Designing a minibinder against an HTH marR-type domain-containing protein

The surface that the binder covers on this HTH marR-type domain-containing protein is almost entirely helical. It mixes aromatic and aliphatic side chains with polar and charged ones, and takes in a short stretch of loop. The binder is a 73-residue minibinder with three helices.

Target sequence: MPGGSRLSEVERLYVELQRKISAEWSRQLDRLLSGSQAAILSKLDAAGPQRISALADRLSVTPGAVTSLCDKLIAGGYAFRTRDDDDRRVVYLEITDRGREVLRQYRDEVKRVVEEAFAGLPEEETEHLARIFRHILSNLEKPKE

Starting binder sequence: SAEEEARRQLQEFLDMKEILKPLLEEEGNIEYYLPFGLAFLKFLFGGPKPTPEMREEAIRAFREMADIYERNR

The predicted pose of the binder on its target:
Amino acid sequence: MPGGSRLSEVERLYVELQRKISAEWSRQLDRLLSGSQAAILSKLDAAGPQRISALADRLSVTPGAVTSLCDKLIAGGYAFRTRDDDDRRVVYLEITDRGREVLRQYRDEVKRVVEEAFAGLPEEETEHLARIFRHILSNLEKPKE
Amino acid sequence: SAEEEARRQLQEFLDMKEILKPLLEEEGNIEYYLPFGLAFLKFLFGGPKPTPEMREEAIRAFREMADIYERNR
Repeated sequence: MPGGSRLSEVERLYVELQRKISAEWSRQLDRLLSGSQAAILSKLDAAGPQRISALADRLSVTPGAVTSLCDKLIAGGYAFRTRDDDDRRVVYLEITDRGREVLRQYRDEVKRVVEEAFAGLPEEETEHLARIFRHILSNLEKPKE
Repeated sequence: SAEEEARRQLQEFLDMKEILKPLLEEEGNIEYYLPFGLAFLKFLFGGPKPTPEMREEAIRAFREMADIYERNR
């Protein structure tokens, strides 16, 4: 990256921007679902019932932590447990119609937050930002020498 | 530990992918791609240093979303 003072200003602006976006995201979205709850419901909606053990592995958390997330979803009426017919120790989580409804509301709020954050930018400028991200990604994909 | 915190932050990033990917596949809108790019940079540069394996996983996740966006725009 060229120029220390130009990079420092970009880094400072990025840190401030990320902090403000993260705060707005939490304020608008956590009222509906935590990010982890939304991710679980999204997986259930897209792929159908999931073993609770598989969800625990994905979250890289203790079995107690995943059980707590599942219990909250069940208490909200967004998901329910079923047991495998052949092995009753295997427990699945399945999404409900209410779970699909809250997931849709969550996604609508995601769209609104993003639209507000990028409001007033012409389409050409948002496409330029996408090209910058692609460039950065390509640099990060290169093998280190 | 710093490594445990980095892994937790990686999972938050991957959770965001799970939320946004179906929307990007269905609608192709840039508003599902750009926030993911910002979250990617946050993970790589904004917290505890990820391990090389965590970096690779994050890079692959972002590449997946970039490819979906390019395919659908």

All structures and binding outcomes here are computed predictions, not measurements. Each design is compared with the parent sequence, meaning the best one found up to that point.

1. Problem: Is the F62→V design, altered in binder helix 3, predicted to bind the target more strongly? Solution: No, it is predicted to bind more weakly. Binder F62 rests against target F133 and L137, whereas valine reaches only L137. The smaller side chain probably leaves this hydrophobic patch less well covered. The parent sequence stays.

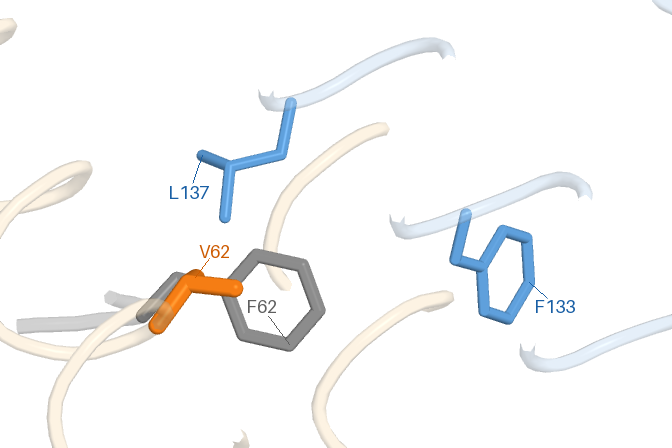
F62→V beside target F133 and L137, with the old side chain gray, the new one orange and target residues blue. These views use one predicted model apiece and draw its polar contacts as dashes; the text goes by what most predictions agree on, which may be fewer bonds.

2. Problem: After Y33→W and L41→W in binder helix 2, does predicted binding go down? Solution: Yes, it goes down. Binder position 33 trades target A130 for F133, while W41 keeps target Y14 and adds E11. Nearby, binder I30 and L34 each lose a contact. The bulky rings may disturb how the helix sits, though neither can be blamed alone. Both are dropped.

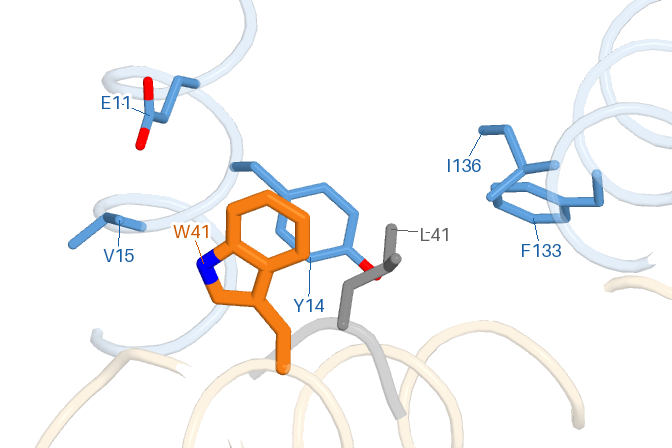
L41→W with target E11, Y14, V15, F133 and I136.

3. Problem: After E18→Y and I19→Y in helix 1, how well is the binder expected to bind? Solution: Probably less well than before. Binder position 18 loses its salt bridge to target R58 and a backbone hydrogen bond with target S42. Binder Y19 leaves target A38, keeps Y106, reaches V110 and hydrogen-bonds to W25. The two effects cannot be separated, and neither replacement is kept.

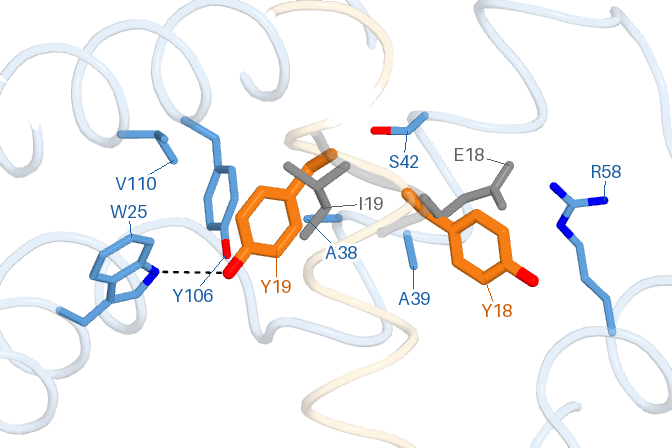
E18→Y and I19→Y among target W25, S42, R58, Y106 and V110.

4. Problem: Is the E70→A design, altered in binder helix 3, predicted to bind more strongly? Solution: No, it appears comparable. Alanine gives up the salt bridge to target R134 and finds no lasting contact. That charge pair seems to contribute little, perhaps because water competes for both partners. The parent sequence keeps E70.

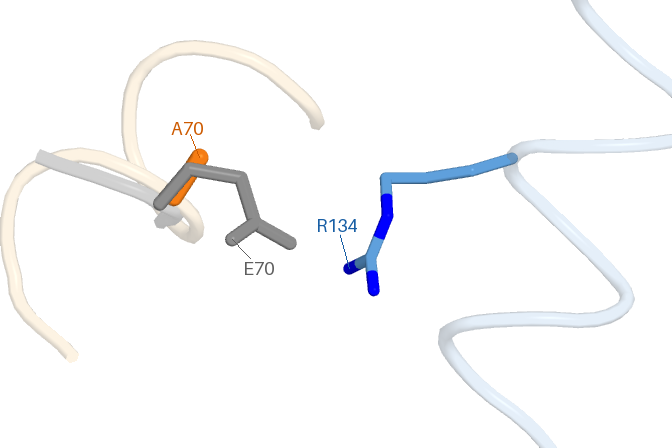
E70→A beside target R134.

5. Problem: With E18→Q in binder helix 1 and L34→M in helix 2, does predicted binding fall? Solution: Yes, it falls. Glutamine loses the salt bridge to target R58 and touches K43. Binder L34 nestles among target F118, T126, L129, A130 and F133, but methionine misses T126 and A130. Branched leucine may fill this hollow better, although the pairing leaves the cause open. Neither is kept.

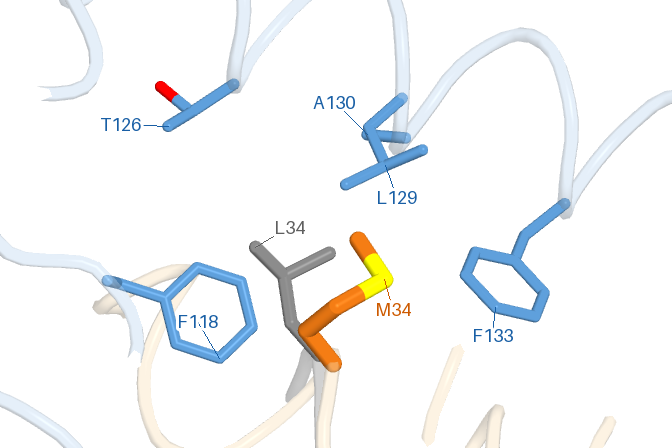
L34→M among target F118, T126, L129, A130 and F133.

6. Problem: After E18→D in helix 1 and G37→V in helix 2, how well is the binder expected to bind? Solution: Probably less well. The shorter aspartate retains the backbone hydrogen bond with target S42 but loses A39 and R58. Valine presses on target F133, which glycine only grazes, while binder F62 loses that ring. Either change could be responsible, and both are discarded.

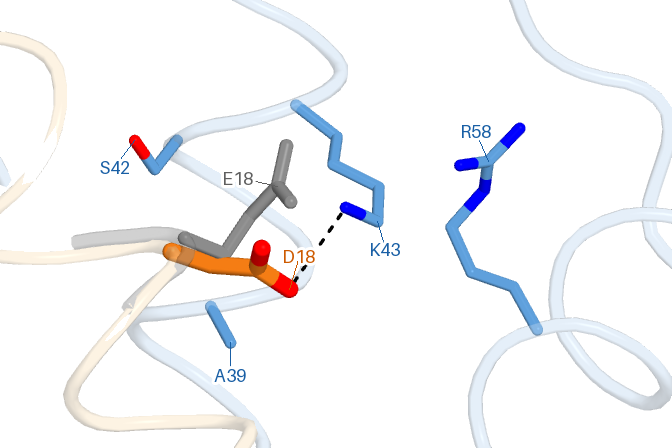
E18→D with target A39, S42, K43 and R58.

7. Problem: Is the design with Q11→R in binder helix 1 and K42→N in helix 2 predicted to bind more strongly? Solution: Yes, it appears stronger in the model. Arginine lies against target V61, giving up glutamine's contact with target L59 and its hydrogen bond to the R58 backbone. Asparagine stays against target Q18 but lacks the backbone hydrogen bond with Y14. These contacts do not explain the gain. Both replacements enter the parent sequence.

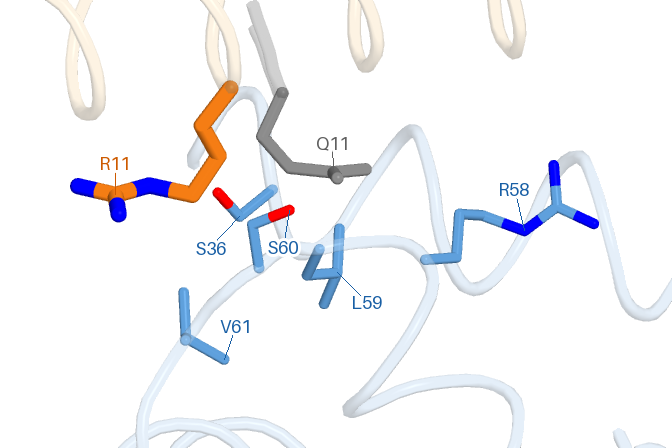
Q11→R near target R58, L59, S60 and V61.

8. Problem: After P35→Y and G37→A in binder helix 2, does predicted binding go down? Solution: No, it goes up instead. Proline touches only target V114 and F118, while tyrosine also reaches I21, W25, V113 and A117, plausibly burying more hydrophobic surface. Alanine meets target F133, and binder F62 again loses that contact. Both replacements are carried forward.

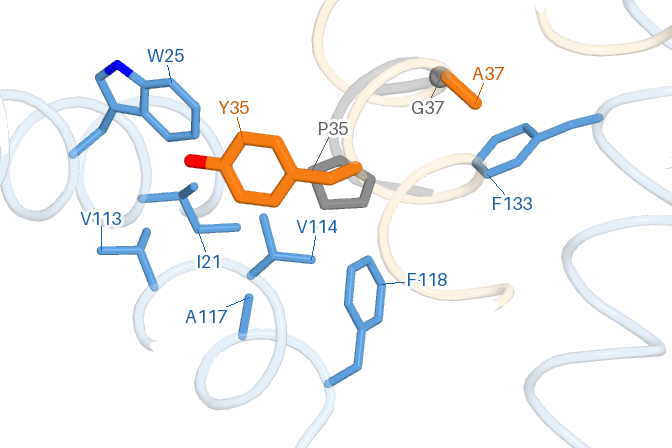
P35→Y and G37→A with target I21, W25, V113, V114, A117, F118 and F133.

9. Problem: After A37→G in helix 2, how well is the binder expected to bind? Solution: Probably better than before. Glycine draws back from target F133, and binder F62 regains it, suggesting that a side chain at binder position 37 gets in the way. Glycine joins the parent sequence. With the alanine undone, the net gain since design 7 belongs to P35→Y.

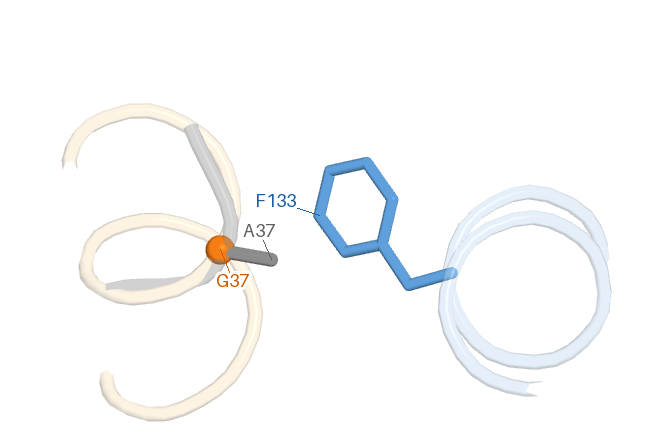
A37→G beside target F133.

10. Problem: Is the design with D15→E in binder helix 1 and I30→D in helix 2 predicted to bind more strongly? Solution: No, it is predicted to bind more weakly. Glutamate keeps most of the contacts of binder D15 but loses the hydrogen bond to the target S36 backbone. Binder I30 lies against target T126 and E127, which aspartate hardly reaches, and its charge may be unwelcome near E127. Either could matter, and neither is kept.

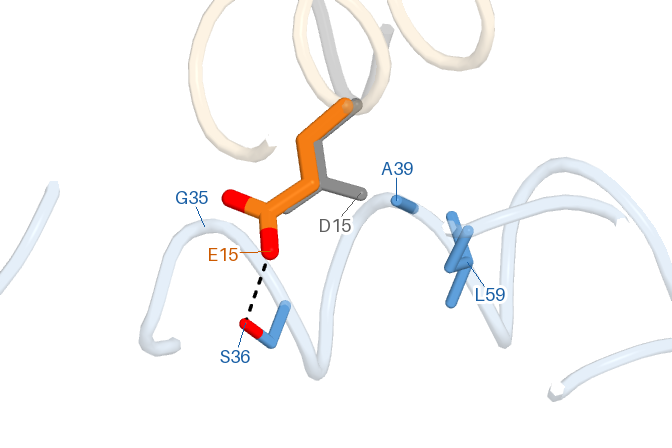
D15→E with target G35, S36, A39 and L59.

11. Problem: With E31→K and Y35→I in binder helix 2, does predicted binding drop? Solution: No, it stays level. Lysine adds a salt bridge to target E115. Isoleucine keeps target I21, W25, V114 and F118, but loses V113, A117 and the hydrogen bond to the I21 backbone. The effects may cancel, or both may be small. The parent sequence is unchanged.

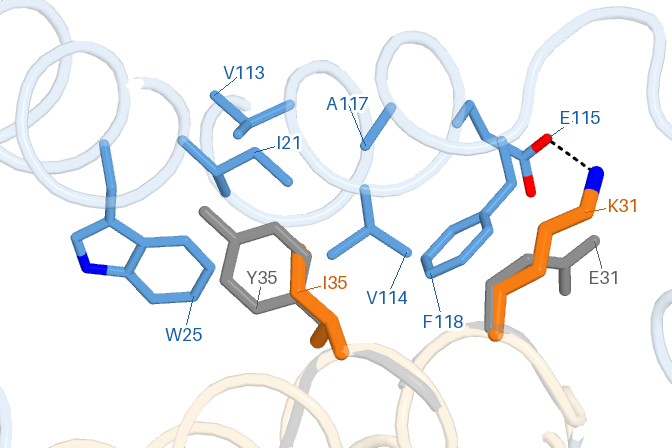
Y35→I and E31→K with target I21, W25, V114, E115 and F118.

12. Problem: After E31→K and N42→K in helix 2, how well is the binder expected to bind? Solution: Probably about as well as before. Binder K31 again pairs with target E115. In the current parent sequence, N42 hydrogen-bonds to target Q18, whereas lysine bonds to target S22. These rearranged polar contacts seem to offer no net advantage, and neither replacement is adopted.

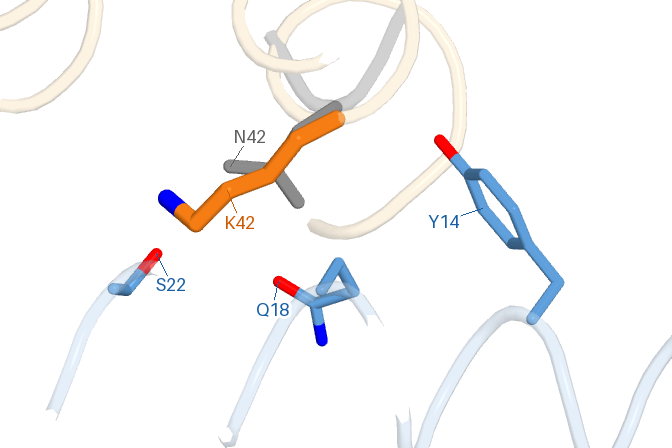
N42→K with target Y14, Q18 and S22.

13. Problem: Is the design with Y35→I in binder helix 2 and K49→A in a loop predicted to bind more strongly? Solution: No, it appears comparable. Binder position 49 has no stable target contact either way. Isoleucine covers less than tyrosine but still touches target I21, V114 and F118. With no new salt bridge to compensate, this suggests that a branched hydrophobic side chain suffices here. The parent sequence stays.

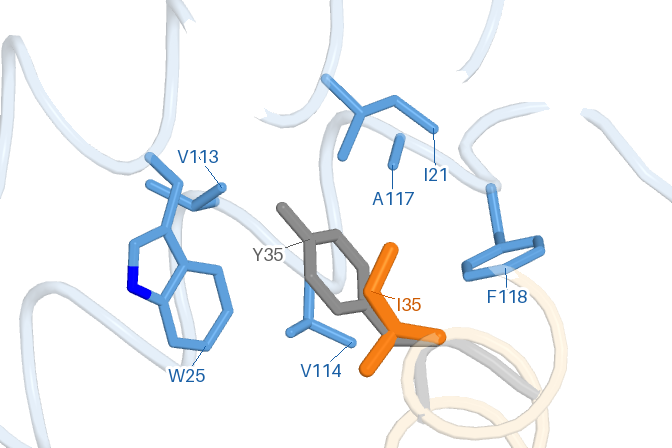
Y35→I among target I21, W25, V113, V114, A117 and F118.

14. Problem: After L38→H in binder helix 2, does predicted binding go down? Solution: Yes, it goes down. Leucine sits against target F118 and F133. Histidine leaves both for target I21 and Q18, hydrogen-bonding to the latter. The polar bond apparently does not repay the lost hydrophobic fit, so leucine remains.

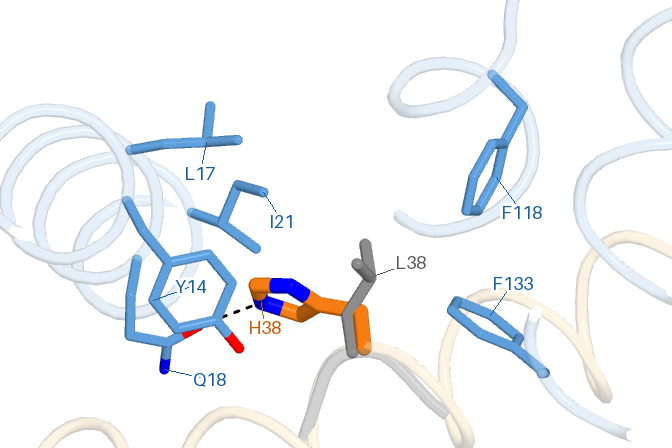
L38→H among target Y14, Q18, I21, F118 and F133.

15. Problem: After E18→I in helix 1 and N42→R in helix 2, how well is the binder expected to bind? Solution: Probably about as well as before. Isoleucine touches target A39 and K43, giving up the R58 salt bridge and the backbone hydrogen bond with S42. Arginine loses the hydrogen bond to target Q18 and reaches S22. Unless arginine compensates, the salt bridge is dispensable, so its loss need not explain designs 3, 5 and 6. Neither replacement is kept.

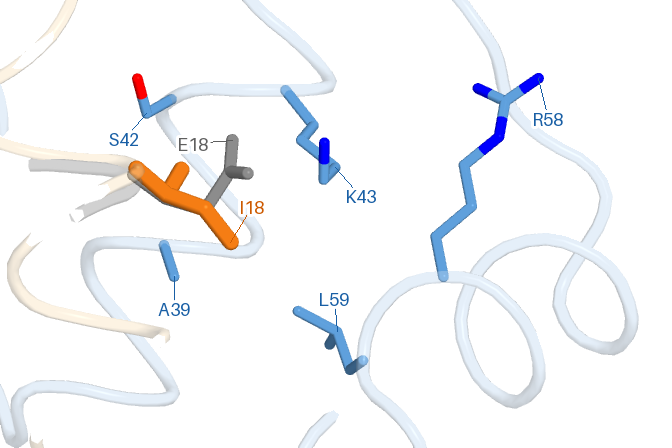
E18→I with target A39, S42, K43, R58 and L59.

16. Problem: Is the design with E31→W and L38→Y in binder helix 2 predicted to bind more strongly? Solution: No, it appears weaker in the model. Tryptophan keeps target F118 and adds E115. Tyrosine retains target F118 and F133, spreads onto Y14, Q18 and I21, and switches its backbone hydrogen bond from Y14 to Q18. The added contacts do not explain the loss. Given design 14, a polar ring may fit binder position 38 poorly, though tryptophan could contribute. Both are dropped.

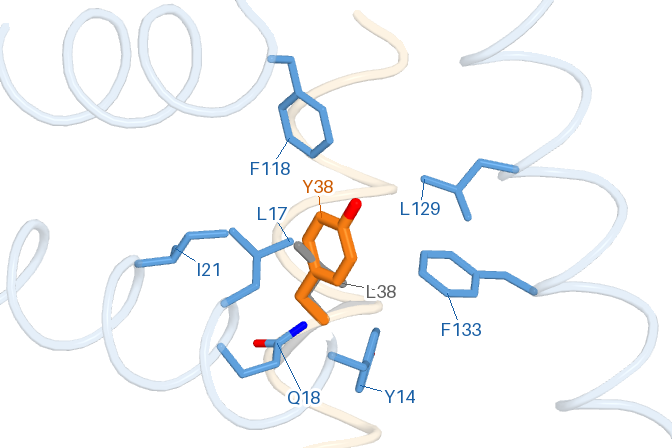
L38→Y among target Y14, Q18, I21, F118 and F133.

17. Problem: With E70→Q in binder helix 3, does predicted binding fall? Solution: No, it holds level. Neutral glutamine loses the salt bridge and only brushes target R134. As with alanine, removing the charge seems to cost little. The parent sequence keeps glutamate.

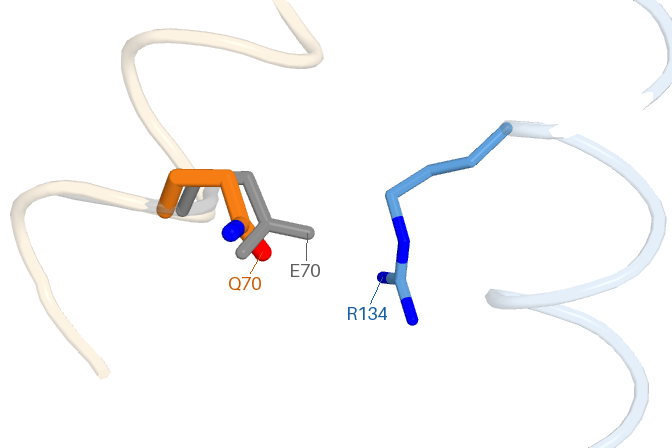
E70→Q beside target R134.

18. Problem: After N42→K alone in helix 2, how well is the binder expected to bind? Solution: Probably about as well as before. Lysine loses the hydrogen bond to target Q18 but still touches it, and the backbone bond with target Y14 persists. This neutral reversal points to Q11→R as the likelier source of the gain in design 7, although the surrounding sequence has since changed. Asparagine stays.

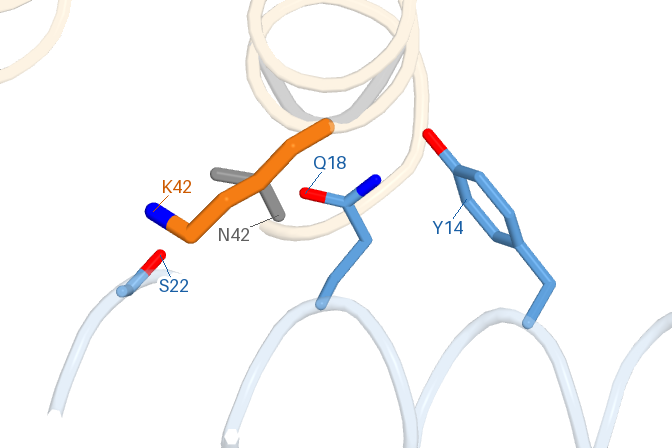
N42→K beside target Y14, Q18 and S22.

19. Problem: Is the E27→W design, altered in binder helix 1, predicted to bind more strongly? Solution: No, it appears comparable. Glutamate forms a salt bridge with target K111, and tryptophan leans against the same residue. Lysine offers both a charged tip and a hydrocarbon stem, which may let it accept either partner. The replacement is not adopted.

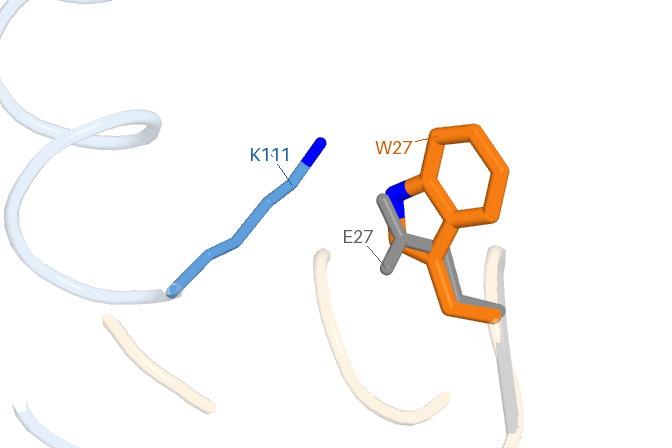
E27→W beside target K111.

The best overall is design 9, which carries Q11→R, P35→Y and K42→N. It is predicted to bind far better than the starting sequence, and its interface is modelled with confidence.

Final binder sequence: SAEEEARRQLREFLDMKEILKPLLEEEGNIEYYLYFGLAFLNFLFGGPKPTPEMREEAIRAFREMADIYERNR

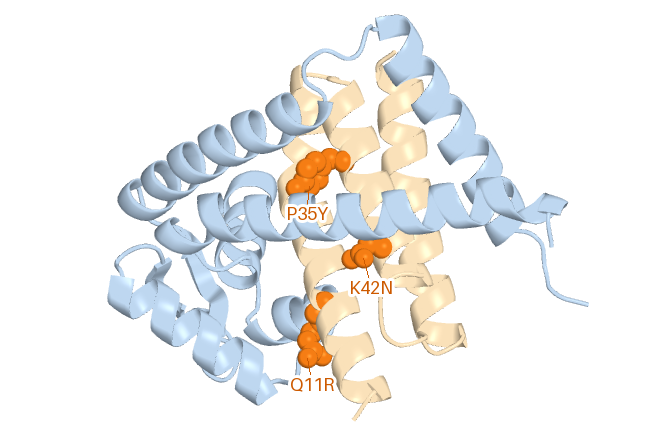
The whole final complex, with the target pale blue, the binder pale orange and the side chains that differ from the start as orange spheres.

What, then, does this target want from a binder? The predictions favor well-fitted hydrophobic side chains along binder helix 2. Position 35 does well when it reaches target I21 as well as V114 and F118, with tyrosine or isoleucine. Leucine is favored at binder position 38, against target F118 and F133. Binder F62 is preferred over valine for covering target F133 and L137, and glycine at binder position 37 seems to leave it room.

On the less direct evidence of paired replacements, the predictions also favor binder R11 beside target V61, and keeping binder D15 at target S36, binder I30 at target T126 and E127, and binder L34 in its hollow. Binder positions 27, 42 and 70 tolerate the alternatives tried, and adding or removing a salt bridge often makes little difference.

The predictions count against shrinking binder F62, adding a side chain at position 37 and putting a polar ring at position 38. They also disfavor tryptophans together at binder positions 33 and 41, and tyrosines together at 18 and 19, even though those large rings find new contacts.